# Nanobody substitutions against a Halanaerobium universal stress protein

Target, a universal stress protein from Halanaerobium: MNKILVAVDGSDSSKRAAEKAAELALSLDSEVTLIHVHTETAKPPTDQFNEVASYLSAETLAEIMDQKEERIRNEKEKIVEEAAVFFDKKGIEINKEVLYGDPADVVCDYAEENGFDLIVLADKGQGKVKRFLLGSISDKVVRHANISVLIVK

Starting nanobody (VHH), numbered sequentially along the chain: QVQLQESGGGLVQAGGSLRLSCAASGGTLSDYTMAWFRQAPGKAREFAAGIGAGTSITDYEDSVKGRFTISRDNAKNTMYLQMNSLKPEDTAVYYCAATRDYSRRYRRDPEGYDYWGKGTQVTVSS

The two are predicted to dock like this:
């Protein structure tokens, strides 16, 4: 295993998955990338937001939108930074990525395009799951990935 | 909502070079899959080059491969297209386009992109 992709979502289970991946990466001397996929899809602006925006100068509106985008990005980067602590503690240098789209599709596509050997993720995510079922994201990744997948319980 | 602005177009002799820029505001460019499309008069808008969100993975249409280089400067929030060895058939309006969705199946399709610049004219004379 030369390259390991670890998918995290900020949940306790994904942090356990990251911690296990750090143990594995240290033993195998693997290159690691932590990835978080935000599921924000295209959404139309509300009519009330558009009406208020029409009263603002273009400069003021641009500043507000830039600050909002920066806050959202910082929140998602924090998810990855929190998981990175398990690797920092072991002296493992890692790559960090925040991407957008369907989490299962993006994880599989990113892993394939960048030549990863292993995908590591939790059996549960932010959603609720019966104990005998994988979460929807992990189930899709296991079914559709063309490389090895490690599910951490 | 990201806004895109192209620059750097112009008139150049065959064999010459141009560098196009696409400056982004209202979003962080590395979050987006980006592409350059081009449209010659009377033709459909066609993919020229693309760069994936959060990565250095690039893709090129066969006719520009080896001559065009796409890159991204995150510090300047700007995408570039370096065009070398230009030919008259490269004459077109060049558009930068962006989408947040990290999906391989939409990268060459104009319909897969949500945000577009206004375009910049590139004219290559004989």
């Amino acid at each position: 295993m030369n390259k390991i992709l670890v998918a995290v979502d900020g949940s306790d289970s994904s942090k356990r998955a990251a911690e296990k991946a750090a143990e594995l990466a240290l033993s195998l001397d693997s290159e690691v990338t932590l990835i978080h996929v935000h599921t924000e899809t295209a959404k139309p602006p509300t009519d009330q937001f558009n009406e208020v925006a029409s009263y603002l100068s273009a400069e003021t509106l641009a500043e507000i939108m830039d600050q909002k985008e920066e806050r959202i990005r910082n929140e998602k980067e924090k998810i990855v930074e929190e998981a990175a602590v398990f690797f920092d503690k072991k002296g493992i240098e890692i790559n960090k990525e925040v991407l957008y789209g369907d989490p299962a599709d993006v994880v599989c596509d990113y892993a394939e395009e960048n030549g990863f050997d292993l995908i590591v993720l939790a059996d549960k995510g932010q959603g609720k799951v019966k104990r005998f079922l994988l979460g929807s994201i992990s189930d899709k990744v296991v079914r559709h990935a063309n490389i090895s997948v490690l599910i951490v319980k | 909502q990201v806004q895109l602005q192209e620059s750097g177009g112009g008139l150049v002799q065959a064999g010459g070079s141009l560098r196009l820029s696409c400056a982004a505001s209202g979003g962080t460019l590395s979050d987006y899959t980006m592409a350059w499309f081009r449209q010659a008069p009377g033709k459909a808008r066609e993919f020229a080059a693309g760069i994936g969100a959060g990565t250095s993975i690039t893709d090129y249409e066969d006719s520009v491969k080896g001559r065009f280089t796409i890159s991204r400067d995150n510090a300047k929030n700007t995408m570039y297209l370096q065009m070398n060895s230009l030919k008259p058939e490269d004459t077109a309006v060049y558009y930068c386009a962006a989408t947040r969705d990290y999906s391989r199946r939409y990268r060459r399709d104009p319909e897969g992109y949500d945000y577009w610049g206004k375009g910049t004219q590139v004219t290559v004379s004989s």

All structures here are computed, as is every verdict on whether a substitution strengthens, weakens or preserves binding; nothing is measured.

1. What R100H produces is weaker predicted binding than the reference, the best design so far, which for now is the starting nanobody. The binder's R100, in CDR3, forms salt bridges with target E40 and E69 and lies against target Y100. Histidine is shorter and mostly uncharged, so it is probably a poor partner for those acids. The variant cannot be placed reliably on the target and is dropped.

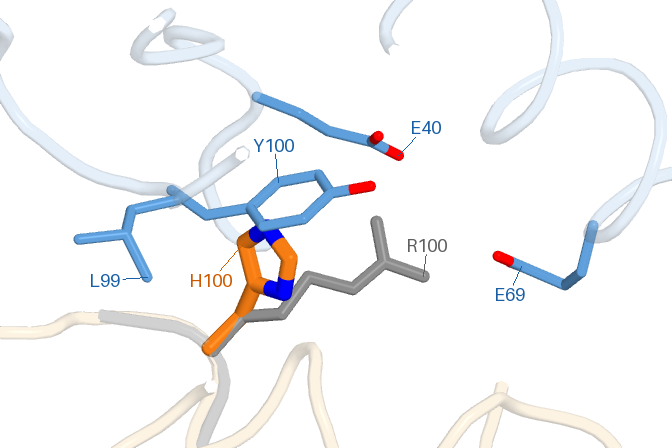
R100H overlaid on the reference pose near target E40, E69, L99 and Y100, with the old side chain gray, the new one orange and target residues blue. Dashes in these pictures mark polar contacts in a single prediction; the description keeps to bonds found in a majority of the models.

2. By the calculations, G54N appears to be neutral. G54 in CDR2 only grazes E97 and L99 on a target strand, while asparagine reaches far enough to rest against L99. A polar amide may gain little from meeting a leucine, and the reference keeps glycine.

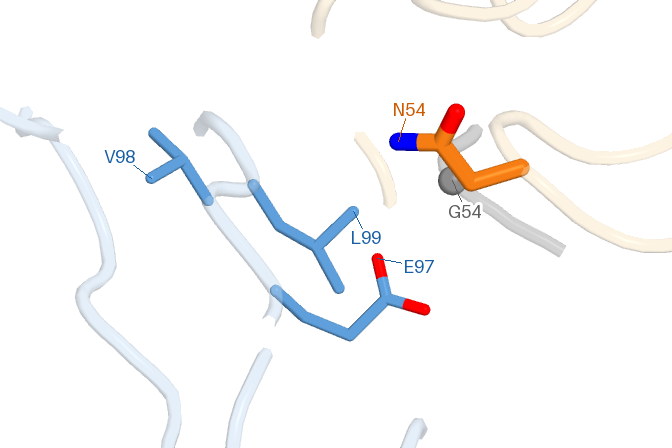
G54N beside target E97, V98 and L99.

3. S30I+R107K is predicted to be strongly unfavorable for binding. S30 in CDR1 has only marginal contact with target R73, whereas R107 in CDR3 forms a salt bridge with E113 on a target helix. Lysine keeps the charge but has less reach and fewer hydrogen-bond donors, and isoleucine adds a branched, nonpolar group. No dependable pose emerges, and the loss cannot be assigned to either substitution. Neither is kept.

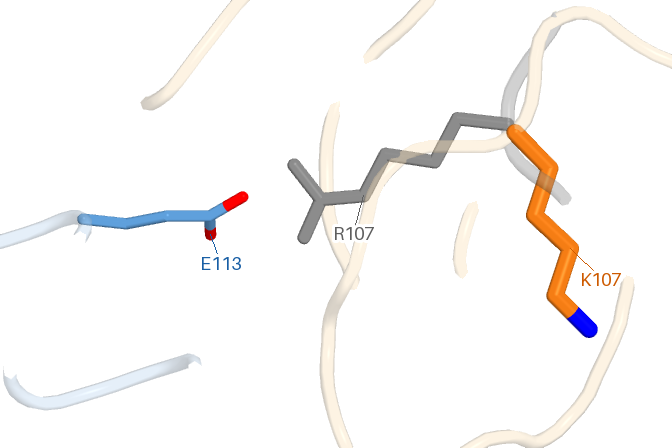
R107K overlaid on the reference pose, with target E113.

4. S30Y+R104L: a worse binder, as modelled. R104 in CDR3 lies along target D109 and E113 and forms salt bridges with E112 and E113. Leucine offers this acidic patch no countercharge, which is a plausible cause, but the bulky tyrosine at binder position 30 could also contribute. The variant's placement is uncertain, and both substitutions are discarded.

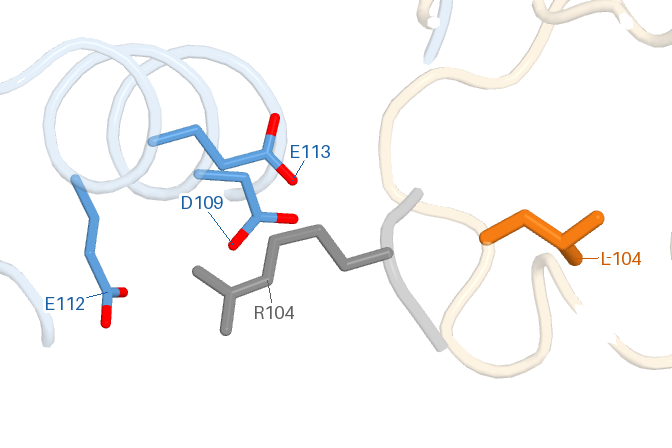
R104L overlaid on the reference pose, with target D109, E112 and E113.

5. The computed outcome of R107M is a large loss in target engagement. Methionine is long and flexible like arginine but uncharged, so it cannot replace the salt bridge to target E113. The model no longer settles on a convincing complex. Because this substitution is made alone, it shows that the prediction depends heavily on R107, which stays.

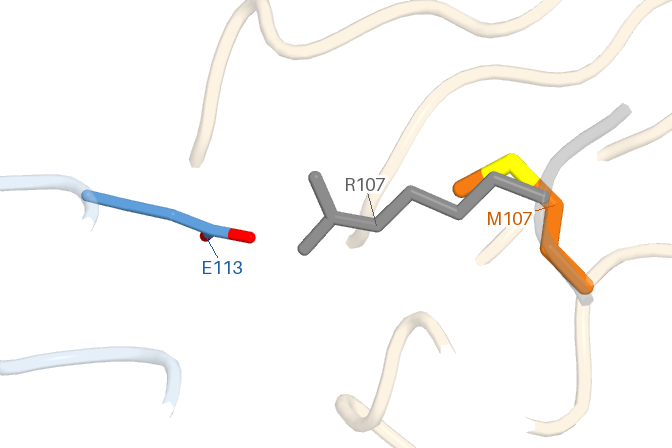
R107M with target E113.

6. With S103N, the binder is expected to bind far less tightly. S103 in CDR3 merely brushes target D109, yet the asparagine variant has no trustworthy pose. So faint a contact does not explain the result. The serine sits between the binder's Y102 and R104, both closely engaged with the target, and a larger residue may disturb that stretch of loop. Serine is retained.

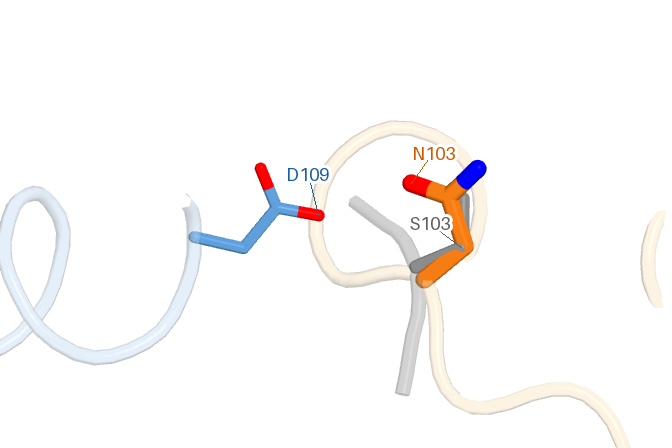
S103N with target D109.

7. What D31E produces is essentially unaltered binding in the model. D31 in CDR1 forms a salt bridge with target R73 and leans on target Y100. Glutamate preserves both interactions and also lies against R73. The extra methylene seems to be accommodated without benefit, and the reference is unchanged.

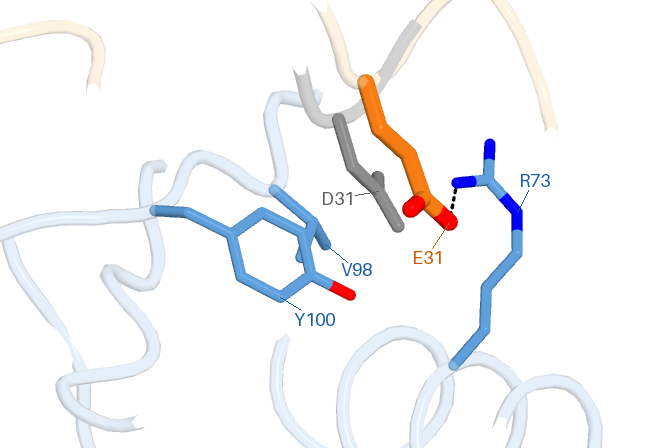
D31E among target R73, V98 and Y100.

8. In the prediction, D101L appears to boost binding. D101 in CDR3 makes only glancing contact with target Y100 and G101, while leucine settles against E40 in a target loop. Hydrogen bonds also appear elsewhere, from the backbone of binder G54 to target Y110 and from binder R100 to target Y100. Replacing a negative charge near E40 with a nonpolar side chain probably eases repulsion and improves the fit. This variant becomes the reference.

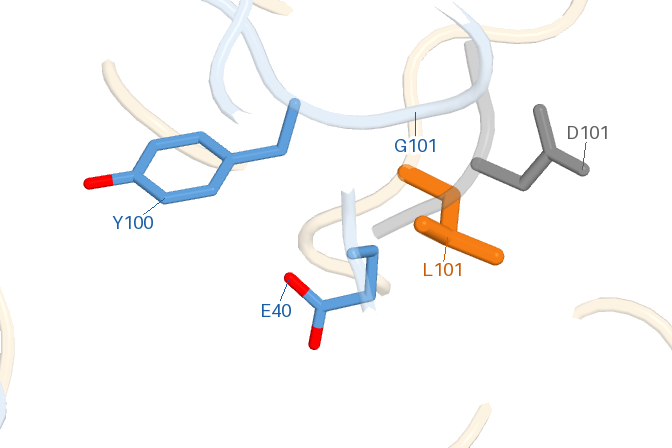
D101L with target E40, Y100 and G101.

9. D31E+L101M is computed to be neutral for binding. Methionine keeps the contact with target E40 and extends to target Y100 and G101, and the binder's Q1 picks up target M65. Against that, E31 gives up the salt bridge to target R73 and sits near the like-charged E77. Binder R100 loses its hydrogen bond to target Y100 and approaches R73, another like charge. Gains and losses may cancel, and neither substitution is adopted.

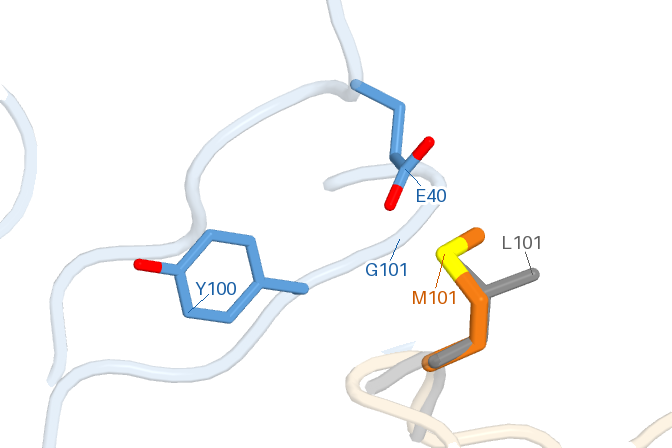
L101M with target E40, Y100 and G101.

10. L29I+D114G: a better binder, by prediction. Neither position 29 in CDR1 nor position 114 in CDR3 contacts the target consistently, before or after, and the hydrogen bond from binder R100 to target Y100 is lost. The contacts therefore do not account for the gain. A change in loop shape or the removal of a negative charge might, but the substitutions are not tested separately. Both enter the reference.

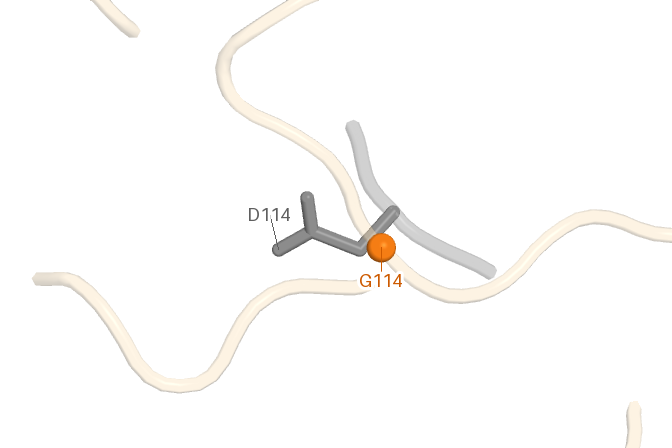
D114G, with no target residue close enough to be drawn.

11. The modelled outcome of T55G is no real change in target engagement. T55 in CDR2 hydrogen-bonds to target N114, and glycine makes no lasting contact in its place. The backbone hydrogen bond from binder G54 to target Y110 also goes, as does the contact between binder Y102 and target L99. These interactions seem individually dispensable, but with nothing gained, threonine stays.

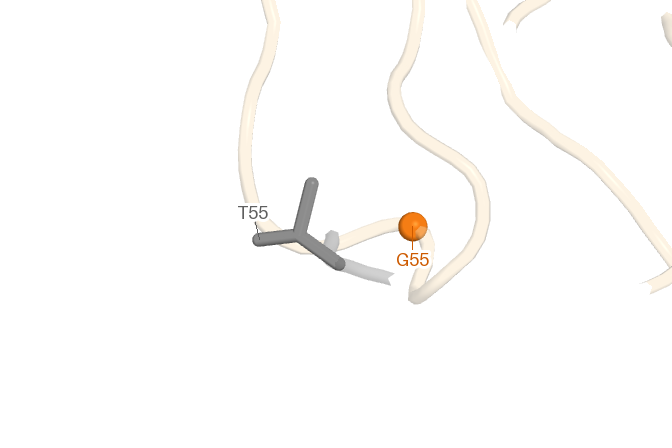
T55G, with the previous binder overlaid on the new pose and no target residue near enough to show.

12. With R104K, the binder is expected to bind about as tightly. Lysine still lies along target D109 and E113 and keeps the salt bridge to E112, though not the one to E113. Together with the loss in variant 4, where leucine was one of two changes, this suggests that position 104 benefits from a positive charge without needing arginine specifically. The reference keeps R104.

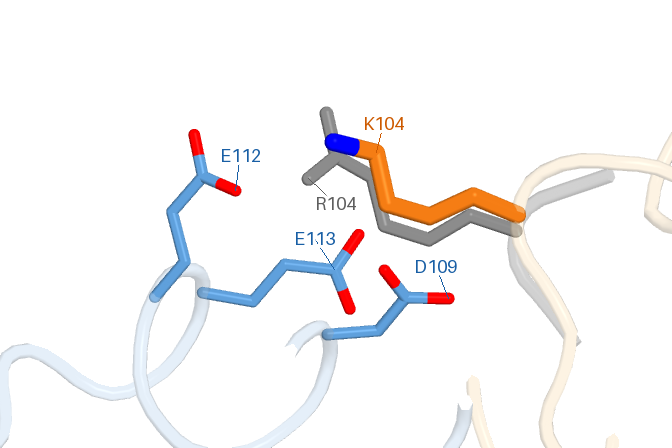
R104K with target D109, E112 and E113.

13. What Y102R produces is much weaker predicted binding. Y102 in CDR3 nestles among target L99, V106, D109 and Y110, hydrogen-bonds to E113, and pairs its backbone with that of target Y100. Arginine might seem suited to the nearby acids, but it probably cannot fill this partly hydrophobic site between strand and helix as an aromatic ring does. No reliable pose is found, and tyrosine remains.

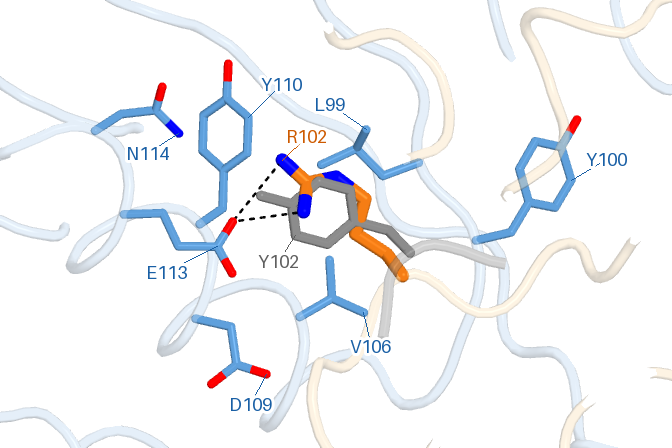
Y102R among target L99, Y100, V106, D109, Y110, E113 and N114.

14. According to the model, L101Y appears to compromise binding. Tyrosine keeps leucine's contact with target E40 and adds one with target G101, so lost contacts are not the explanation. Leucine improves on aspartate here, and methionine is tolerated alongside D31E, which suggests that the site prefers a moderately sized nonpolar chain to a large, rigid ring. L101 is kept.

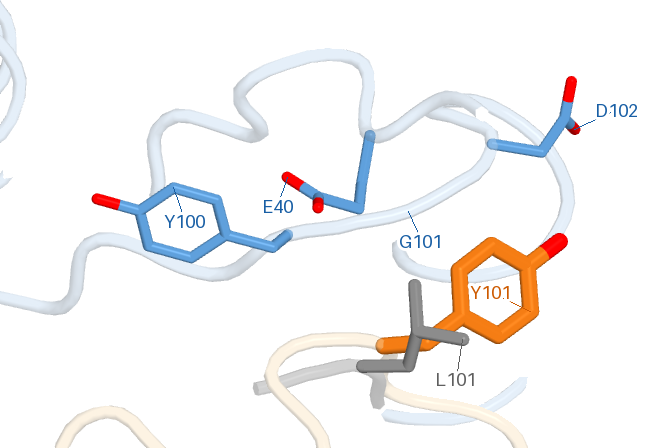
L101Y with target E40, Y100, G101 and D102.

15. R100Y is predicted to be unfavorable for binding. In the current reference, R100 lies against target E69 and Y100 and forms a salt bridge with E69. The new tyrosine retains only the contact with target Y100, and binder L101 comes away from target E40. A new salt bridge from binder R104 to target D109 does not make up for this. As with histidine, a ring seems a poor replacement for a long, positive side chain, and R100 stays.

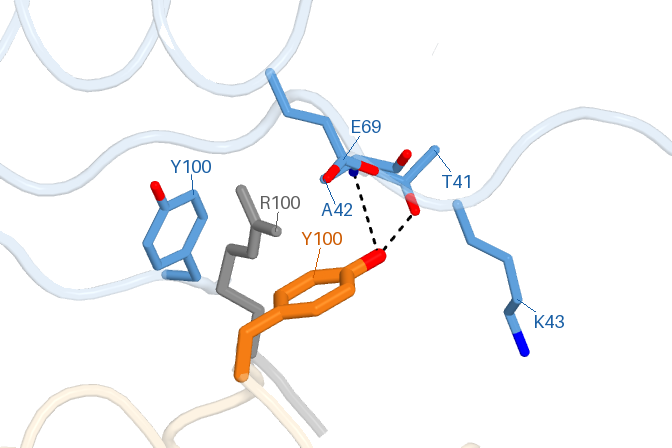
R100Y with target T41, A42, K43, E69 and Y100.

16. I57V: a better binder, as computed. I57 in CDR2 only skims target E113 and N114, whereas the smaller valine sits against E113. Trimming one carbon may let CDR2 seat more closely on this helix, although the change in contacts is modest. The variant becomes the reference.

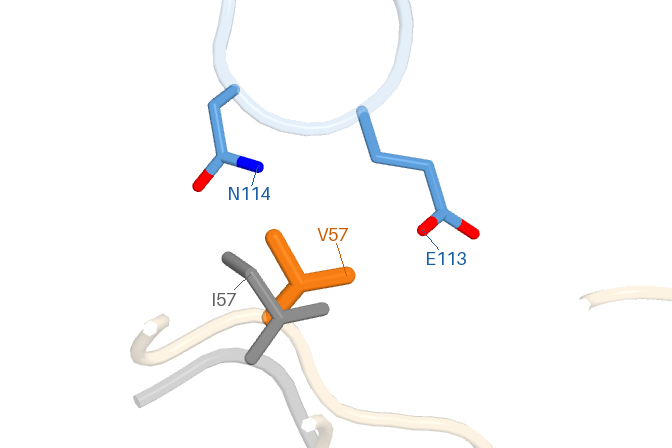
I57V with target E113 and N114.

17. The predicted outcome of D31R is an improvement in target engagement. In the current reference, D31 no longer holds any consistent target contact. Arginine forms a salt bridge with target E70 and lies alongside R73, despite their like charges. Binder R100 also gains close contact with target E69, and binder L101 with target Y100. Where glutamate brought no gain on earlier references, a long positive side chain can reach an acid on this helix, which apparently outweighs the repulsion from R73. D31R is carried forward.

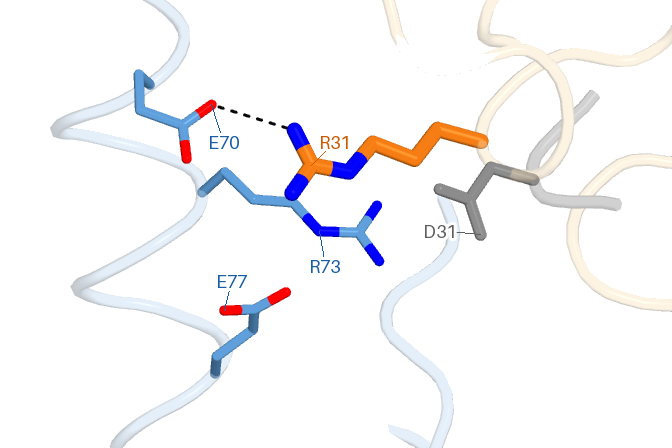
D31R with target E70, R73 and E77.

18. With R107G, the binder is expected to bind much less tightly. Glycine removes the side chain that forms the salt bridge to target E113 and makes CDR3 more flexible, and the complex can no longer be modelled with confidence. Methionine at this position also gives a large loss, so the missing arginine is a likelier cause than flexibility alone. R107 is retained.

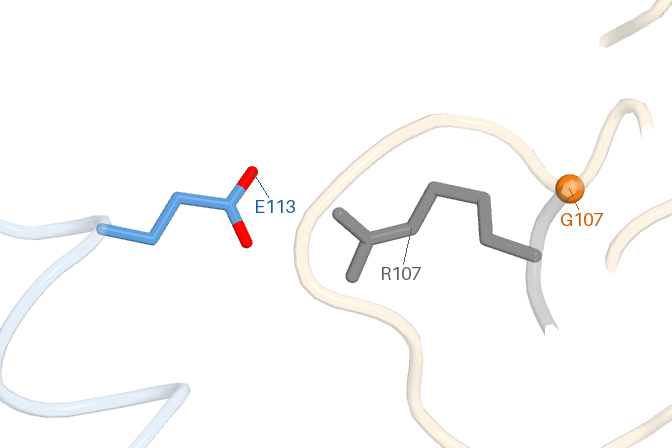
R107G with target E113.

The best design overall is variant 17, which carries L29I+D31R+I57V+D101L+D114G. It is predicted to bind far better than the starting nanobody, and its interface is modelled with confidence.

Final sequence: QVQLQESGGGLVQAGGSLRLSCAASGGTISRYTMAWFRQAPGKAREFAAGIGAGTSVTDYEDSVKGRFTISRDNAKNTMYLQMNSLKPEDTAVYYCAATRLYSRRYRRDPEGYGYWGKGTQVTVSS

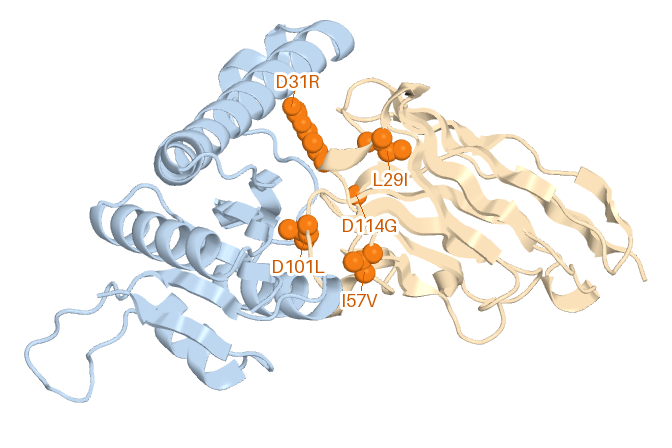
The final complex, with the target pale blue, the binder pale orange and the side chains that differ from the start shown as orange spheres.

For this largely acidic target surface, the predictions favor a binder whose CDR3 surrounds an aromatic anchor with positive charges. Binder Y102 is that anchor, fitting against target V106, D109 and Y110 and pairing its backbone with target Y100. Binder R100 should remain long and positive to meet target E69, and R107 should remain arginine for target E113. Position 104 accepts arginine or lysine opposite target E112. Position 101 does well with leucine, which in the final model rests against target E40, T41, A42 and Y100, and position 103 is best left as serine.

Outside CDR3, the predictions favor arginine at binder position 31, reaching target E70, and valine at 57, against target E113. Binder positions 54 and 55 tolerate the changes tried, while I29 and G114 are supported only as a pair. The substitutions to avoid are rings in place of R100, uncharged residues in place of R107, arginine in place of Y102, aspartate or tyrosine at 101, and asparagine at 103.